Q: Which surface of the target, a ferredoxin from Bacteriovoracaceae, does this nanobody cover?

A: A largely helical face. The target's C43, F44, F87, A88 and A95 offer nonpolar surface, with acidic E42, D84 and E92 around them. All structures and binding effects here are computed, not measured in a laboratory.

Q: Here are the starting sequences, each numbered sequentially, without an antibody numbering scheme.

Target: MSKLKAHLFVCTSCTYNRPDGTESSPEEAVAMRKNLKNRARECFSKSEVRVSASTCLGECESGIASVLYPKGEWNLRLRPEDEDALFAKLTEEAARLK

Binder: QVQLVESGGGLVQPGGSLRLSCVASGFTSSNYIINWFRQAPGKEREFVAGVLSKSGSTYYADSVKGRFTVSRDDAKNTVYLQMNSLKPEDTGVYYCKRLDISVFYELWGQGTQVTVSS

This is the structural model for those sequences.
């Protein structure tokens, strides 16, 4: 069986304040995680790459937080428009050479 | 044996267009990912755009959405990056990277220079 190449955790409880002073909804983070998971399934199996929801990662200030393993890379202050760049980081981690 | 070769770079005025090509040869798998990256002098390499070969799904860095488009010509084993409305901040060396999903092997091209200046 394939070994897990990469695992991205996305905090689905994160909110942030927008420039106009309104607060974002946790639904943005929920959608980001769902979209990233679905996109990963287009080319990777569950045993190779996973995208999981997490509760508060302790870094929900000012944006959506995520952490990518095995690298241990935190990506903070994420917005919905960062989804594509985050997906690219996930594919990079899956490609890591030994 | 296996190769990725980028081409299509050059000098262009702000607002202009270029089309980059990433030509693959020697690969046997049709299930791959192409990611385009760019690197300006003294800066870290940054993601630009990508495509999943199997589904055709494309994805873009926010800074290039609406201006850059990835497309493919499978008969020529080529992935294109169409760059419109170019800005000076788009200047850099552009690289394509291919991940062959079946064996998790990746290969980089040598890069092609894009310079946007008035």

Each candidate makes one change to the incumbent, the best binder so far. Is Y to H at position 59 an upgrade?

A: No, it is predicted to be a large downgrade. The binder's Y59, in CDR2, lies against the target's D84, F87 and A88. With histidine, no reliable binding pose emerges. The smaller, more polar ring probably covers that patch poorly.

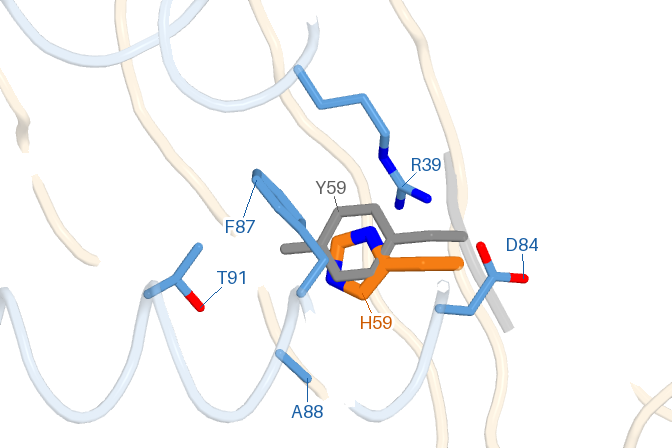
Y to H at binder position 59, with the old side chain gray, the new one orange, and target residues including D84, F87 and A88 blue. These views use one predicted model apiece and draw its polar contacts as dashes; only those that persist from model to model count as bonds in the text.

Q: Does L to F at position 52 weaken or strengthen the association?

A: It weakens it sharply in the prediction. The binder's L52, also in CDR2, nestles against the target's E42, C43 and F87. Phenylalanine leaves the pose uncertain, perhaps because its rigid ring is too bulky there.

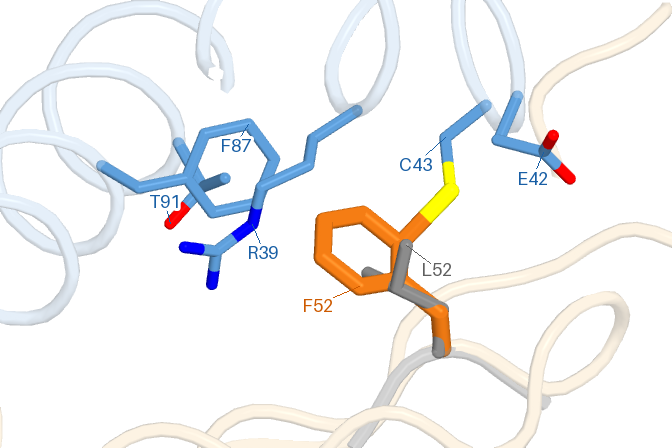
L to F at position 52, near the target's E42, C43 and F87.

Q: Assess whether N to M at position 35 damages binding.

A: It does; predicted binding suffers badly. The binder's N35, in CDR1, hydrogen-bonds to the target's T91. Methionine is longer and a poor hydrogen-bond partner, which may be why no convincing complex forms.

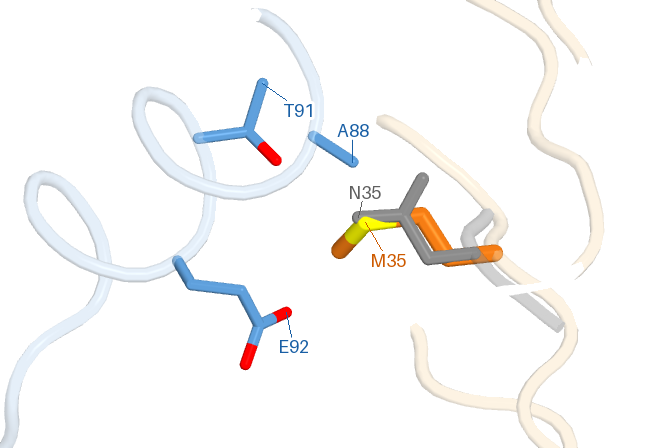
N to M at position 35, overlaid on the incumbent's pose beside the target's A88, T91 and E92.

Q: Evaluate the effect of S to N at position 55 on affinity.

A: Computed affinity decreases steeply. The binder's S55, in CDR2, touches and hydrogen-bonds to the target's E42. Asparagine can also donate hydrogen bonds, yet the candidate has no dependable pose, suggesting that serine's short reach matters.

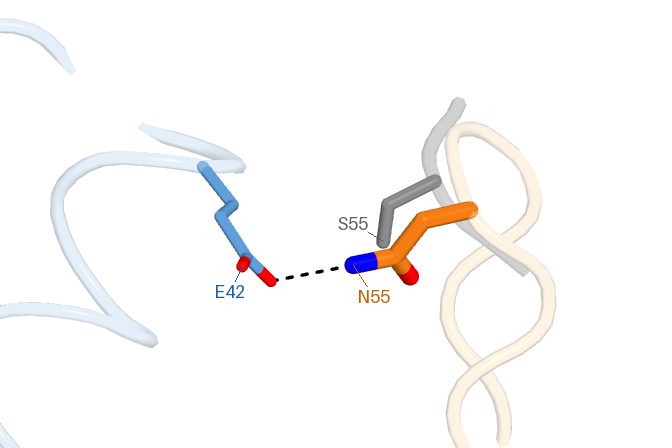
S to N at position 55, beside the target's E42.

Q: After E to G at position 106, does binding go down?

A: No, it is predicted to go up, and this candidate becomes the incumbent. The binder's E106, in CDR3, rests on the target's A95 and L97 but brings its negative charge near the target's E92. Glycine only grazes A95 and L97. The binder's K97, already salt-bridged to E92, now packs against it too, while the binder's K65 loses a hydrogen bond to the backbone of target E81. Relief from charge repulsion likely outweighs the losses.

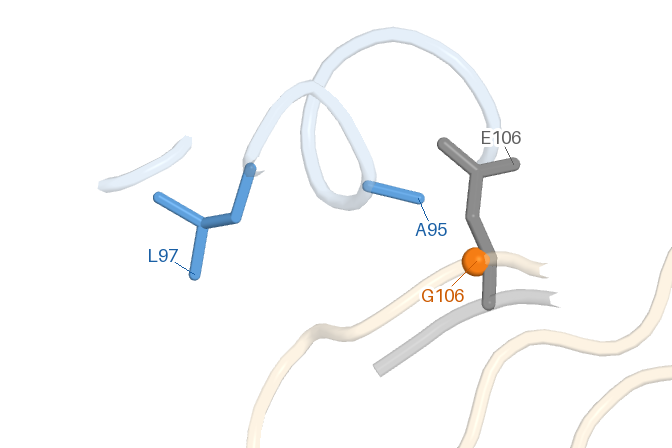
E to G at position 106, near the target's A95 and L97.

Q: Should L to I at position 52 be avoided?

A: No, it boosts predicted binding and joins G106 in the new incumbent. Isoleucine keeps leucine's contacts with the target's E42, C43 and F87 and also reaches R39, while the binder's I33 gains contact with C43. Branching closer to the backbone seems to improve the fit without phenylalanine's bulk.

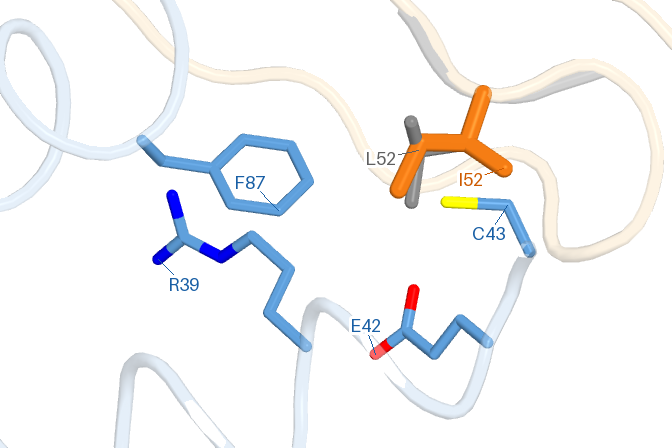
L to I at position 52, among the target's R39, E42, C43 and F87.

Q: Is F to Y at position 104 an upgrade?

A: No, more of a sidegrade in the prediction, so the incumbent stays. In CDR3, either ring sits against the target's K5, F44, E48 and A94. Tyrosine adds a hydrogen bond to E48 and a backbone-to-backbone one with the target's R96, but the binder's Y105 loses contact with target L97. The gains and loss may cancel.

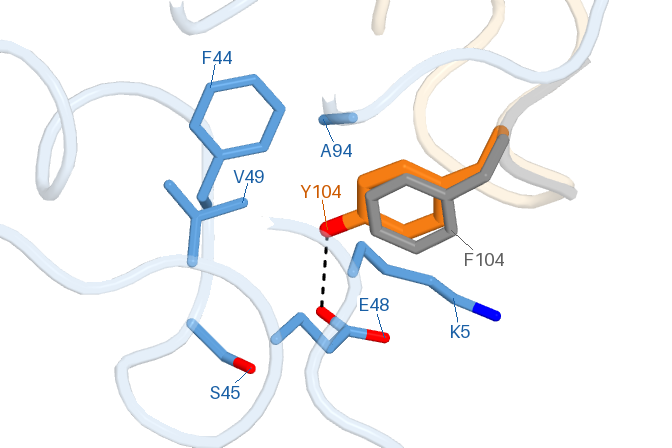
F to Y at position 104, with the target's K5, F44, E48 and A94.

Q: Does L to A at position 99 weaken or strengthen the association?

A: It is expected to weaken it greatly. The binder's L99, in CDR3, presses on the target's F44 and A95. Alanine yields no trustworthy pose, probably because a methyl group leaves that hydrophobic space unfilled.

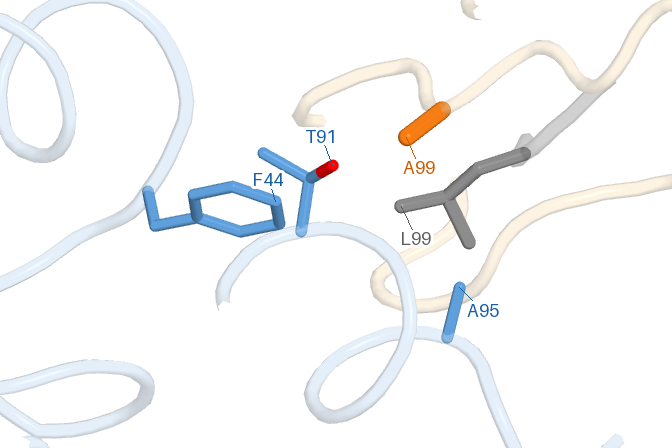
L to A at position 99, near the target's F44, T91 and A95.

Q: Assess whether G to V at position 106 damages binding.

A: It doesn't; modelled binding is stable, and glycine stays. Valine makes firmer contact with the target's A95, while the binder's Y105 slips off target L97. Since both uncharged residues do about equally well, the earlier gain probably comes from removing glutamate rather than from glycine's flexibility.

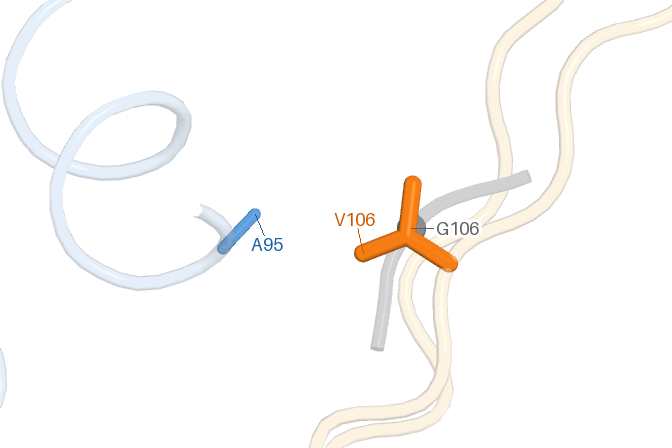
G to V at position 106, beside the target's A95.

Q: Evaluate the effect of Y to E at position 59 on affinity.

A: Predicted affinity decreases drastically, with no settled pose. Glutamate removes the ring that covers the target's F87 and would put a negative charge near the target's D84. Both could contribute.

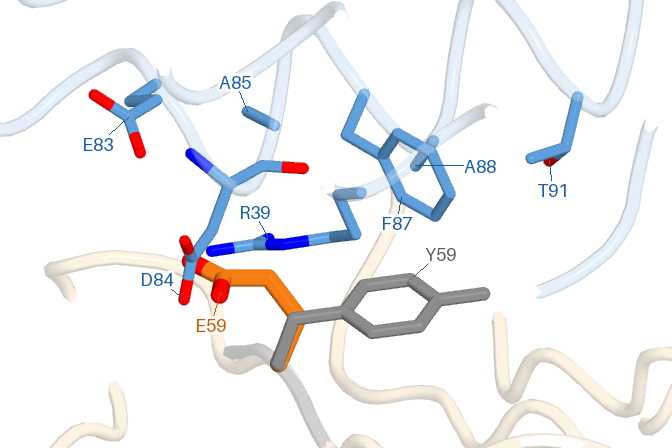
Y to E at position 59, overlaid on the incumbent's pose near the target's D84, F87 and A88.

Q: After I to S at position 101, does binding go down?

A: Yes, it goes far down in the prediction. The binder's I101, in CDR3, covers the target's C43 and F44. With serine the complex is poorly defined, presumably because a small polar group cannot replace that hydrophobic cover.

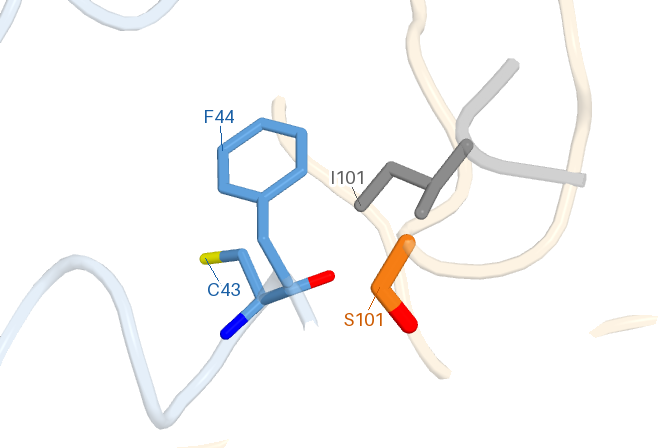
I to S at position 101, beside the target's C43 and F44.

Q: Should Y to L at position 59 be avoided?

A: Yes, computed binding drops heavily. Leucine still meets the target's D84 and F87, and touches R39 instead of A88. Elsewhere, the binder's I52 and S55 stop packing against target E42, and its K65 loses a salt bridge to D84. Taken with histidine and glutamate, this suggests the site needs tyrosine's broad ring, and possibly its hydroxyl, beyond mere hydrophobicity.

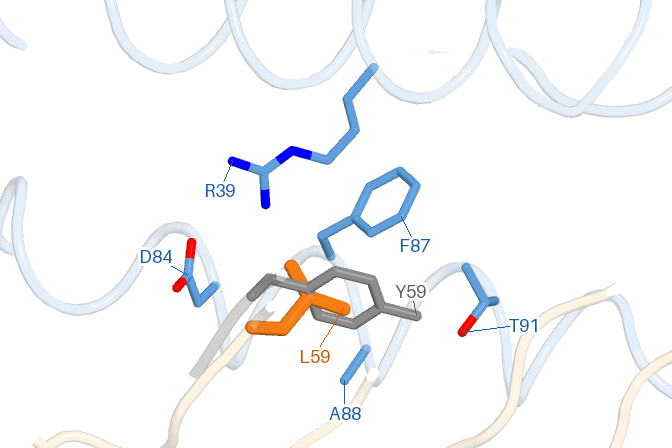
Y to L at position 59, with the target's R39, D84, F87 and A88.

Q: Is S to V at position 57 an upgrade?

A: No, a large predicted downgrade. The binder's S57, in CDR2, hydrogen-bonds to the target's E42. Valine has no hydroxyl to offer that carboxylate, which plausibly explains why no credible pose is found.

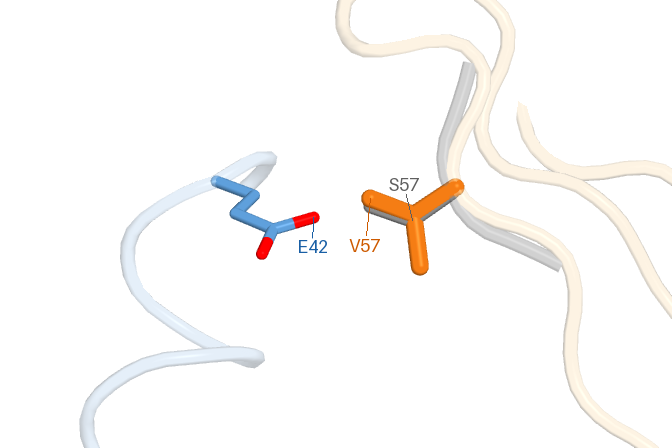
S to V at position 57, overlaid on the incumbent's pose beside the target's E42.

Q: Does V to T at position 103 weaken or strengthen the association?

A: It strengthens the modelled association, so the incumbent now carries T103 along with I52 and G106. The binder's V103, in CDR3, has no consistent target contact, and threonine only brushes the target's R96. The binder's L99 gains contact with target T91. These small shifts do not clearly explain the gain, though a polar residue may suit this loop position better.

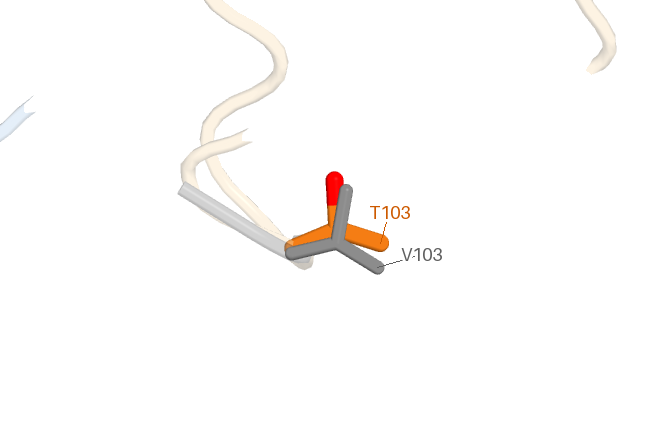
V to T at position 103, with no target residue close enough to be drawn.

Q: Assess whether Y to L at position 105 damages binding.

A: It doesn't; predicted binding holds steady, and tyrosine stays. The binder's Y105, in CDR3, leans on the target's L97. Leucine keeps that contact and adds the target's R96, so an aromatic ring appears unnecessary here.

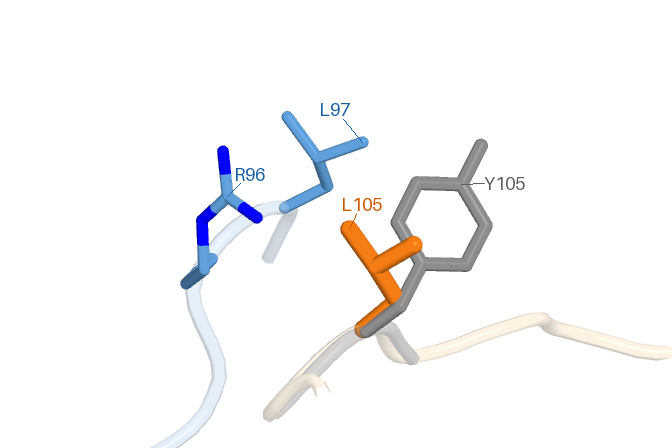
Y to L at position 105, beside the target's R96 and L97.

Q: Evaluate the effect of F to I at position 104 on affinity.

A: Expected affinity decreases sharply. In the current incumbent, F104 touches the target's K5, F44, E48, A94 and R96, and their backbones hydrogen-bond at R96. Isoleucine retains only F44 and A94, and the binder's S55 stops packing against target E42. Spanning this site seems to take an aromatic ring.

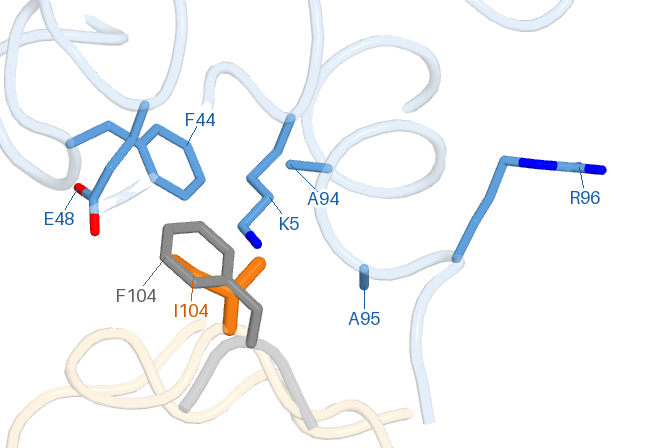
F to I at position 104, with the target's K5, F44, E48, A94 and R96.

Q: After I to E at position 52, does binding go down?

A: Yes, predicted binding goes down. Of isoleucine's contacts with the target's R39, E42, C43 and F87, glutamate keeps only C43. The binder's S55 and S57 both lose their hydrogen bonds to E42, although its W108 gains one to the backbone of target K98. Repulsion from E42 and lost hydrophobic packing are the likely causes.

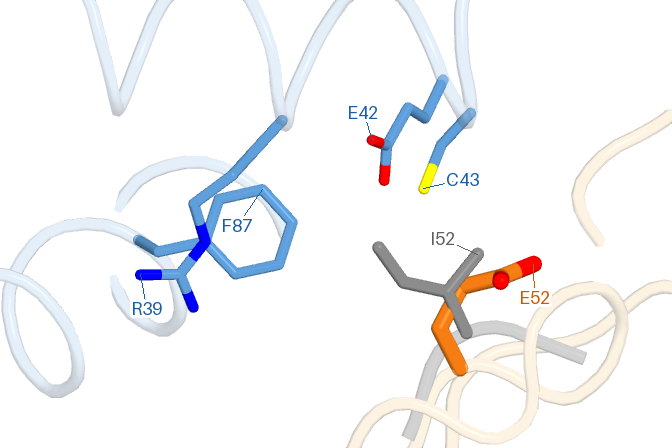
I to E at position 52, among the target's R39, E42, C43 and F87.

Q: With T103 now in place, should F to Y at position 104 be avoided?

A: Not necessarily; it is predicted to be neutral, and phenylalanine stays. Tyrosine preserves the ring's contacts and the backbone bond with the target's R96, and again hydrogen-bonds to the target's E48. That bond may only repay the cost of taking the hydroxyl out of water.

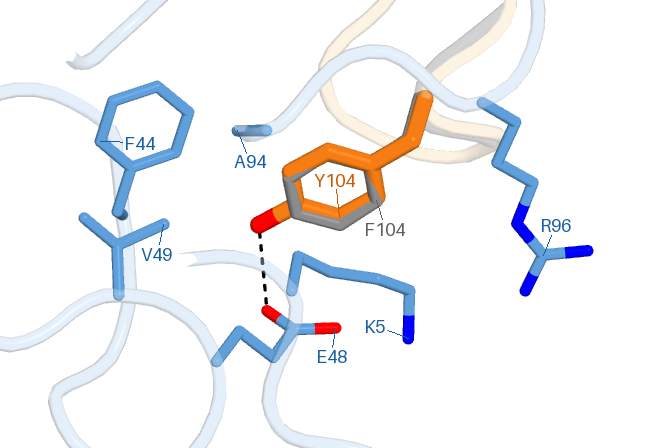
F to Y at position 104, with the target's K5, F44, E48, A94 and R96.

Q: Which design is best overall?

A: The incumbent with L to I at position 52, V to T at position 103 and E to G at position 106. It is predicted to bind far better than the start, with a confidently modelled interface.

Final binder: QVQLVESGGGLVQPGGSLRLSCVASGFTSSNYIINWFRQAPGKEREFVAGVISKSGSTYYADSVKGRFTVSRDDAKNTVYLQMNSLKPEDTGVYYCKRLDISTFYGLWGQGTQVTVSS

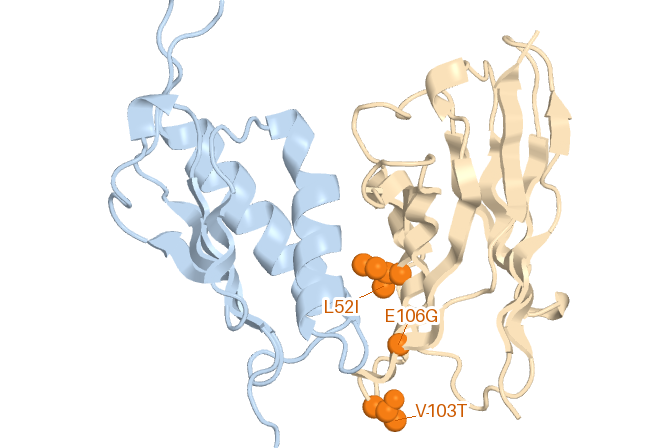
The final complex, with the target pale blue, the binder pale orange and the side chains that differ from the start as orange spheres.

Q: What does this target want from a binder?

A: The predictions favor well-fitted hydrophobic side chains over the target's C43, F44, F87 and A95. On the binder, that means isoleucine at 52, leucine at 99, isoleucine at 101, tyrosine at 59, and phenylalanine or tyrosine at 104. They also favor compact hydrogen-bonding partners: serines at 55 and 57 for the target's E42, and asparagine at 35 for its T91. The binder's K97 pairs with target E92, and its framework F37 and F47 add packing, though no candidate tests them.

There is more freedom at binder position 105, which accepts tyrosine or leucine, and at 106, which accepts glycine or valine. Threonine is preferred to valine at 103. The predictions argue against shrinking the hydrophobic anchors, putting a bulky ring at 52, replacing the hydrogen-bonding residues, or placing glutamate at 52, 59 or 106, near the target's acidic E42, D84 and E92.